Mutating a minibinder against a glutathione peroxidase

A tryptophan on a loop is the most distinctive residue of this site on glutathione peroxidase from Rhodobacterales. All structures and effects on binding described here are computed by a model rather than measured.

Target sequence: MKLKLMAAAVLTGFGAFAAPAARATEAAAPSFTFASIEGGVIDTAAYRGHPVLVVNTASLCGFTPQLEGLQALHKAWGPKGLIVLAVPSDDFKQELESGKEVSEFCTLTYGLTVPMTDITPVLGEGAHPFFKWLKETQGFVPRWNFNKVLLDGEGRVVATWGSMTKPESSAIRAAFEPLLPGA

Starting binder sequence: DEDFLAEEDRELMYQVAVAYQREGPYAAYGLLMRLIRENGYSEKYGLKNEADIEDLFERIMHVFVNELRRRQQ

Co-folded model of the target and the binder:
Amino acid sequence: MKLKLMAAAVLTGFGAFAAPAARATEAAAPSFTFASIEGGVIDTAAYRGHPVLVVNTASLCGFTPQLEGLQALHKAWGPKGLIVLAVPSDDFKQELESGKEVSEFCTLTYGLTVPMTDITPVLGEGAHPFFKWLKETQGFVPRWNFNKVLLDGEGRVVATWGSMTKPESSAIRAAFEPLLPGA
Amino acid sequence: DEDFLAEEDRELMYQVAVAYQREGPYAAYGLLMRLIRENGYSEKYGLKNEADIEDLFERIMHVFVNELRRRQQ
Repeated sequence: MKLKLMAAAVLTGFGAFAAPAARATEAAAPSFTFASIEGGVIDTAAYRGHPVLVVNTASLCGFTPQLEGLQALHKAWGPKGLIVLAVPSDDFKQELESGKEVSEFCTLTYGLTVPMTDITPVLGEGAHPFFKWLKETQGFVPRWNFNKVLLDGEGRVVATWGSMTKPESSAIRAAFEPLLPGA
Repeated sequence: DEDFLAEEDRELMYQVAVAYQREGPYAAYGLLMRLIRENGYSEKYGLKNEADIEDLFERIMHVFVNELRRRQQ
């Protein structure tokens, strides 16, 4: 018998005595500015008090139908305080050539009315400061289009999801619903 | 980067990207799940949970989907 069962007893007792250590996870969360696809600036400081679902998007991707789900979240939960921010990127080579084309496509095909940045780099040394911050603080880098990042009302990262998780999934709803203002 | 793949597995992973292009991302994910089961990839690639499998899937897409488009040009 190679199984040292006394290790289980030690872990049980030690677990009871392992008082929670203070967490240094509550750094002041910065705000970020993006160029808006409509011109002007999107500043995440304006989103304080609201959960923000940030999604890197593309117009020509197999996951692009998820834009419909982003719009559905915006319509259903926007009045209750959810912010959905779309960040188009060509870093995976599946975007249109200009912000104007992206805006027209998203509006005409999906009726999209979520806040949307101009085409933004999300990978590497040229990545937007928000994505550099995600890498530095969370070890998170988008691996493909339609990765999702949920921020709380103070701009802290709460959760991330990959492309396979649809925007309207119960996992995403369960994560943001407790963060809504007045919740 | 392709360094995560054993050379002998590349053709099967390329077939996942073909399924993505032809049938869409959910069918391609279903194919990947089947290949993992049939070839013992959970053990070979250290896939411990659904998040690991989703990460592998996205890495396959990143490596092969744009290659497919280039080959069809």

The binder's fourth helix lies across that tryptophan, Trp144, and the target's Arg143 and Phe92. Its second helix meets the target's Gly62, Phe63 and Met164. Each trial mutates the running best, initially the starting design. Mutated residues always belong to the binder, and the partners they touch belong to the target.

Problem 1. Asp55 forms a salt bridge with Arg143, and Val65 rests against Trp144, both from the fourth helix. What do D55V and V65T do?

Solution. Computed binding goes up, and this becomes the running best. Val55 touches Arg143 without the salt bridge, and Thr65 stays against Trp144. Binder Tyr20 gains packing with Trp144, while binder Tyr26 loses a hydrogen bond to target Gln66. The charge at 55 seems dispensable, though neither mutation can be credited alone.

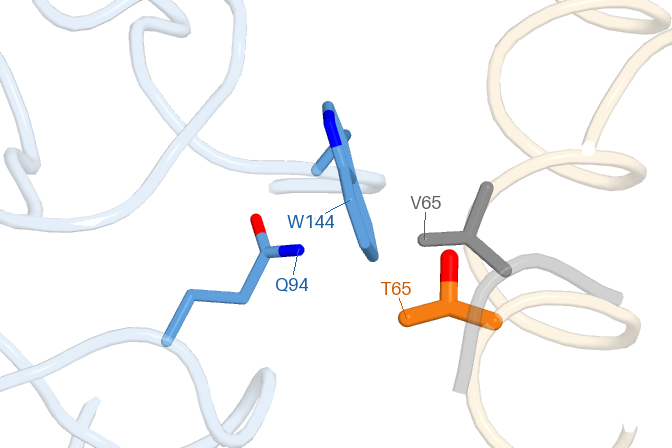
V65T beside target Gln94 and Trp144, with the old side chain gray, the new one orange and target residues blue. Each close-up shows one of several predicted models, with close polar atoms joined by dashes; the text follows the consensus of the predictions, so the two can differ.

Problem 2. On the fourth helix, Phe57 lies against Phe63 and Met164, and Arg69 hydrogen-bonds to the Lys93 backbone. How do F57W and R69F fare?

Solution. The variant comes out far behind in the prediction and is dropped. The model cannot place it reliably. The larger indole may crowd its neighbors, or the loss of arginine's hydrogen bond may matter.

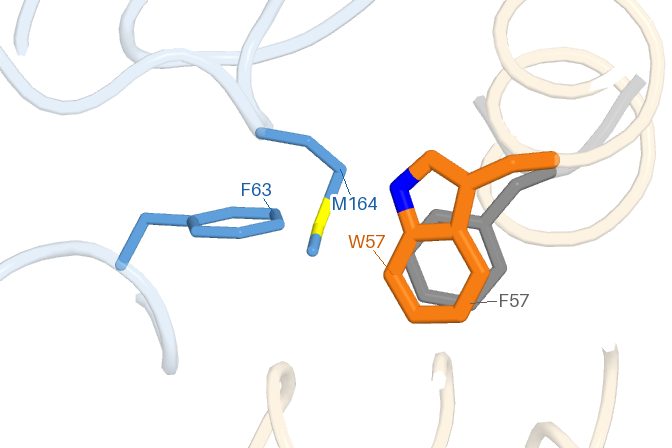
F57W with target Phe63 and Met164.

Problem 3. Tyr20, on the first helix, touches Gly62, Phe63 and Trp144, hydrogen-bonding to Trp144 and the Gly62 backbone. Met61, on the fourth, meets Trp144. What follows from Y20D and M61L?

Solution. The modelled interface improves greatly, and both mutations join the running best. Asp20 only grazes Gly62, Leu61 sits against Trp144, and binder Tyr26 gains packing with Phe63. Removing the bulky tyrosine may let the helices settle, or the less flexible leucine may suit the indole better.

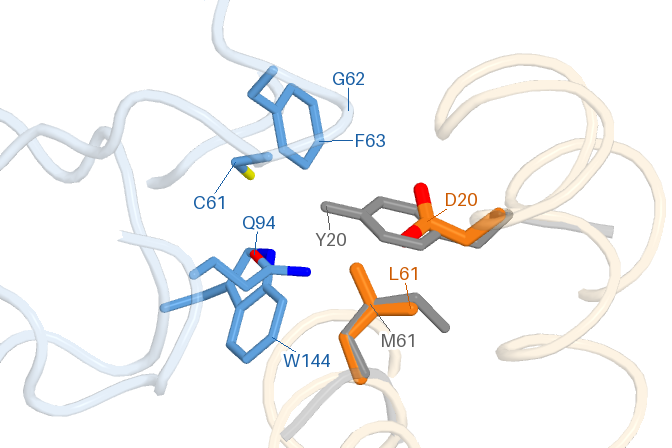
Y20D and M61L with target Gly62, Phe63 and Trp144.

Problem 4. Val55 now touches Arg143, and Leu61 touches Trp144. What happens with V55Y and L61I?

Solution. Computed binding drops sharply, so the running best stands. No dependable pose emerges. Tyrosine may be too large beside Arg143, or isoleucine, which branches close to the backbone, may fit Trp144 poorly.

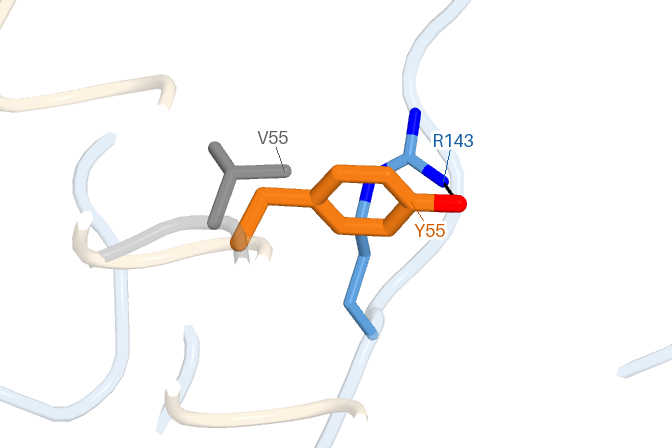
V55Y beside target Arg143.

Problem 5. On the fourth helix, Glu54 leans on Met164. Glu58 lies against Trp144, forms a salt bridge with Arg143, and hydrogen-bonds to Asn147 and to the side chain and backbone of Ser163. What do E54Y and E58V do?

Solution. This variant is predicted to bind far worse and is discarded. Its placement is uncertain. Valine cannot make glutamate's polar bonds, a likely cause, although Tyr54 may contribute.

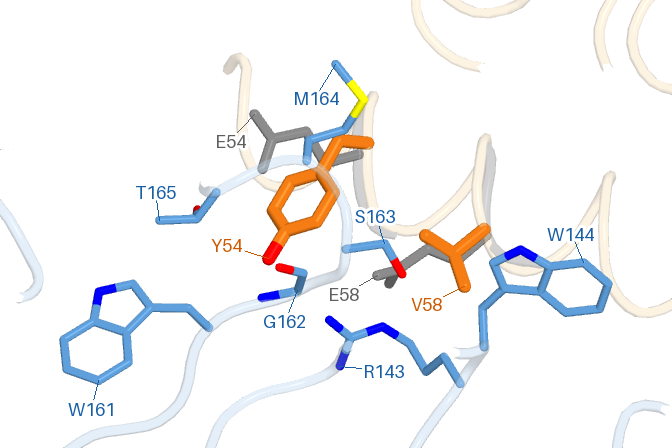
E54Y and E58V laid onto the earlier pose, near target Arg143, Ser163 and Met164.

Problem 6. Phe57 contacts Phe63 and Met164, while Asn66, farther along the same helix, just brushes Lys93. How do F57Y and N66G fare?

Solution. Computed binding is about level, and the running best is retained. Tyr57 keeps Met164 but loses Phe63, and Gly66 makes no lasting contact. A similarly sized ring appears acceptable at 57, and the side chain at 66 seems to add little.

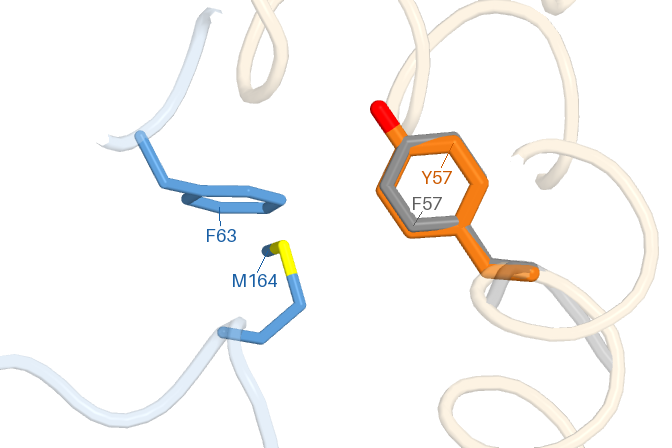
F57Y with target Phe63 and Met164.

Problem 7. Asp20 grazes Gly62, and Phe57 spans Phe63 and Met164. What is the effect of D20P and F57W?

Solution. The modelled interface deteriorates severely, and neither mutation is kept. The binder has no reliable position. Both trials containing Trp57 end this way, suggesting it is too bulky, but proline could also disrupt the first helix.

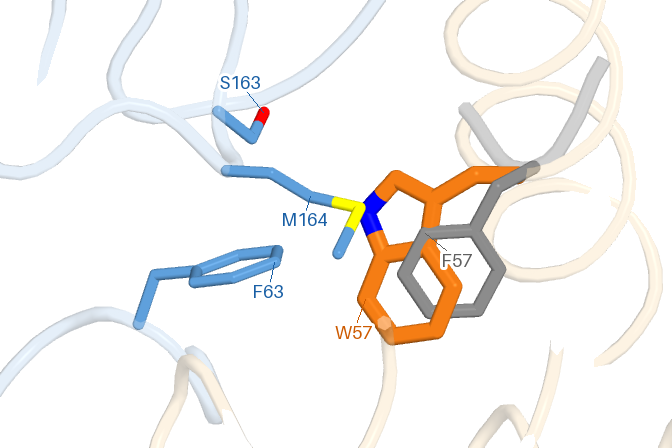
F57W with target Phe63, Ser163 and Met164.

Problem 8. Pro25, on the second helix, sits against Gly62 and Phe63, and Glu58 bonds to Arg143, Asn147 and Ser163. What about P25E and E58G?

Solution. The pair falls far behind in the prediction and is set aside, with no trustworthy pose. Glycine has no side chain to make those bonds, and Glu25 would bring charge to a nonpolar patch. Either could be responsible.

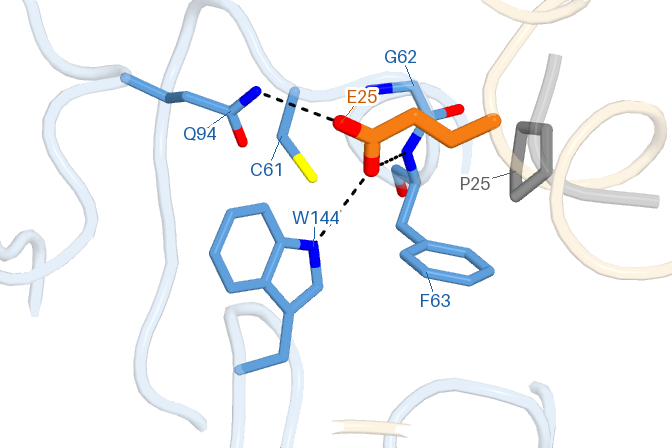
P25E near target Gly62 and Phe63.

Problem 9. Tyr29, on the second helix, touches Met164, and His62, on the fourth, touches Phe92 and Trp144. What do Y29M and H62N do?

Solution. Computed binding goes down, leaving the running best unchanged. Both new residues keep the same partners, and binder Tyr26 gains a hydrogen bond to the Met164 backbone. The contacts do not explain the decline, though flat rings may cover these partners better.

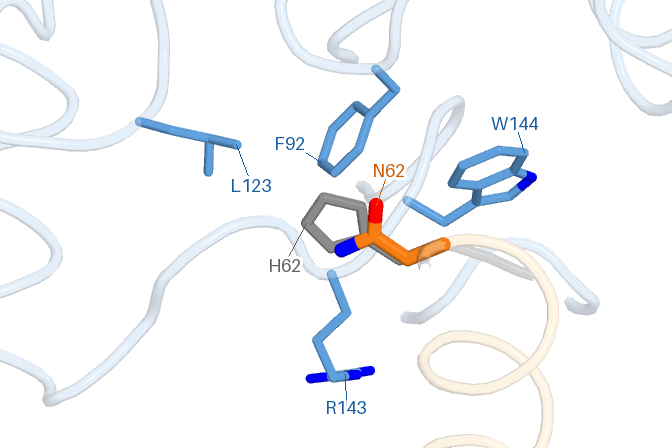
H62N with target Phe92 and Trp144.

Problem 10. Leu61 and His62 both lie against Trp144, and His62 also reaches Phe92. How do L61H and H62P fare?

Solution. The design is predicted to bind much worse and is dropped. Both positions still touch Trp144, but Pro62 misses Phe92. Proline probably strains the helix, and polar histidine may replace leucine poorly.

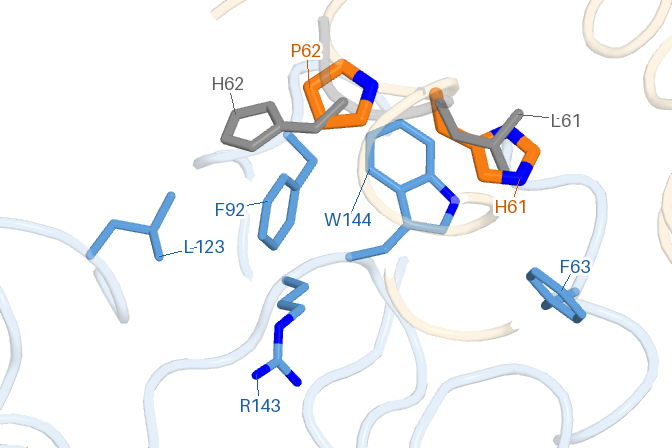
L61H and H62P with target Phe63, Phe92 and Trp144.

Problem 11. Phe57 rests on Phe63 and Met164, and Leu61 on Trp144. What follows from F57L and L61V?

Solution. Computed binding falls steeply, and the running best stays. The model finds no convincing arrangement. Both replacements are hydrophobic but smaller, suggesting that this surface needs reach and shape as well as nonpolar character.

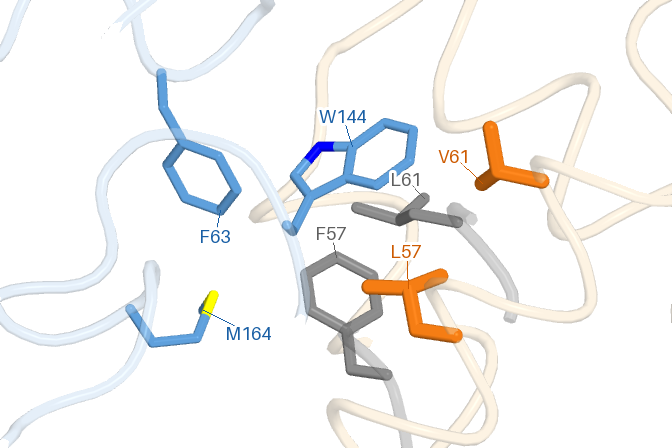
F57L and L61V with target Phe63, Trp144 and Met164.

Problem 12. Asp20 lightly touches Gly62, and Glu54 lies against Met164. What happens with D20G and E54D?

Solution. The variant comes out behind in the prediction and is not kept. Gly20 has no stable contact, Asp54 still meets Met164, and binder Phe57 loses Phe63. Both replacements favor helices less than the residues they replace, which may loosen the fit.

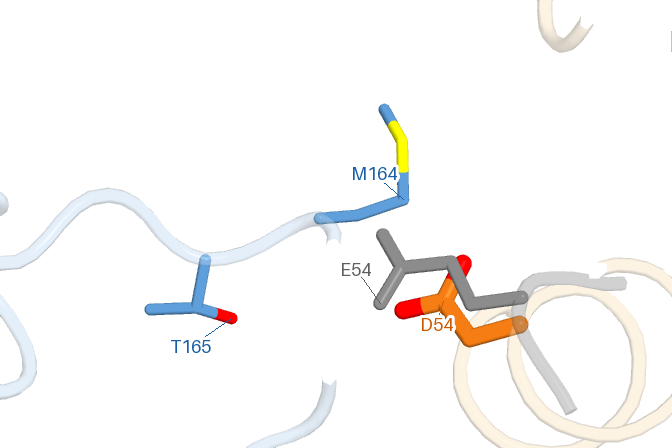
E54D beside target Met164 and Thr165.

Problem 13. Asp20 skims Gly62, while Glu58 pairs with Arg143 and bonds to Asn147 and Ser163. What do D20N and E58R do?

Solution. The modelled interface deteriorates greatly, so both are discarded. The binder shifts, with Arg58 touching Phe92 and Trp144 and hydrogen-bonding to the Arg143 backbone. Binder Ala51 and Glu54 now meet Arg143, Glu54 leaves Met164 and bonds to Asn147, and binder Phe57 loses both partners. Reversing the charge beside Arg143 probably drives the move.

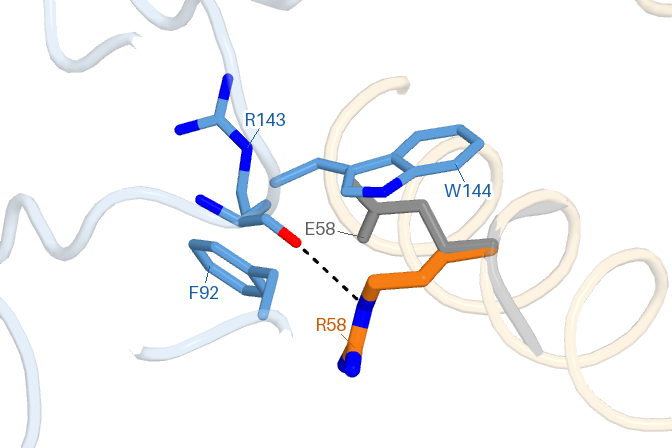
E58R with target Phe92, Arg143 and Trp144, the old binder laid onto the new pose.

Problem 14. Tyr29 contacts Met164, and Asn66 scarcely reaches Lys93. How do Y29L and N66Y fare?

Solution. Predicted binding is far worse, and the running best holds. Leu29 keeps Met164, while Tyr66 finds no consistent partner. Binder Tyr26 loses Met164, and binder Glu54 gains contact with target Gly162 and a hydrogen bond to the Met164 backbone. The ring at 29 may help organize this patch, though Tyr66 could share the blame.

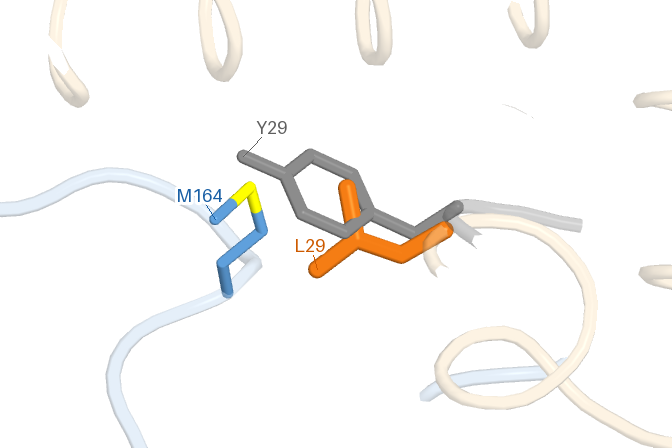
Y29L beside target Met164.

Problem 15. Tyr26, on the second helix, touches Phe63, Met164 and Lys166, and Glu54 also touches Met164. What is the effect of Y26A and E54F?

Solution. The pair lands far behind in the prediction and is dropped. Its pose is unresolved. Alanine probably leaves a gap where the ring lay, and phenylalanine may crowd Met164.

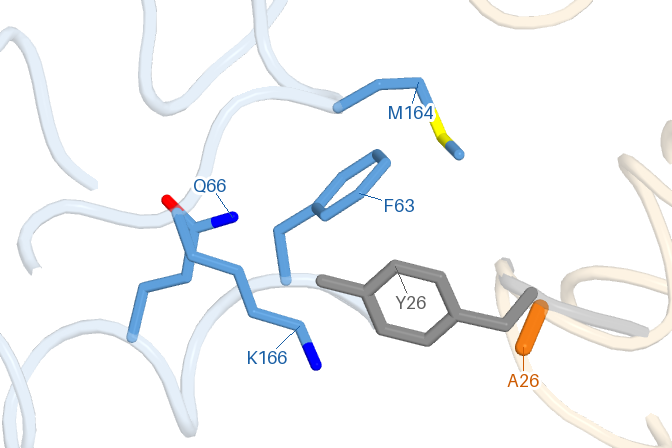
Y26A laid onto the earlier pose, with target Phe63, Met164 and Lys166.

Problem 16. Glu54 meets Met164, and Glu58 bonds to Arg143, Asn147 and Ser163. What do E54G and E58Q do?

Solution. Computed binding drops heavily, and neither is kept. The model cannot settle on a placement. Glutamine can hydrogen-bond but cannot form a salt bridge, so charge may matter at 58, although glycine could also weaken the helix.

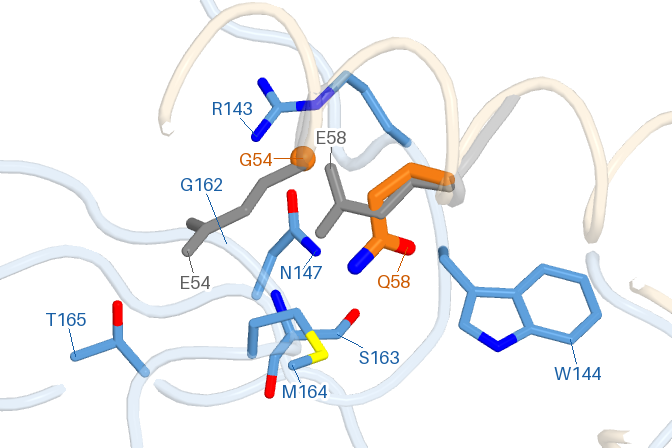
E54G and E58Q laid onto the earlier pose, with target Arg143, Asn147, Ser163 and Met164.

The overall best is the design from trial 3, carrying Y20D, D55V, M61L and V65T. It is predicted to bind far better than the start, with a confidently modelled interface.

Final sequence: DEDFLAEEDRELMYQVAVADQREGPYAAYGLLMRLIRENGYSEKYGLKNEADIEVLFERILHVFTNELRRRQQ

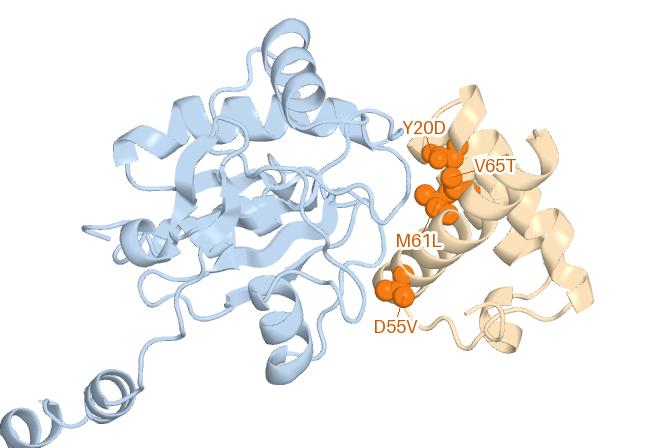
The final complex, with the target pale blue, the binder pale orange and side chains that differ from the start as orange spheres.

The predictions favor a binder with glutamate at 58, bonding to the target's Arg143, Asn147 and Ser163, and closely fitting packing around it. Against target Trp144 they favor leucine at 61 and histidine at 62, with threonine accepted at 65. Across the target's Phe63 and Met164 patch they favor proline at 25, tyrosines at 26 and 29, glutamate at 54 and a phenylalanine-sized ring at 57. Neither tyrosine at 20 nor a salt bridge from 55 appears necessary.

Because the mutations come in pairs, each preference is an inference. On that footing, the predictions argue against removing or reversing the charge at 58, placing tryptophan at 57, shrinking 57 and 61 together, stripping the rings from 26, 29 or 62, and introducing proline at 20 or 62.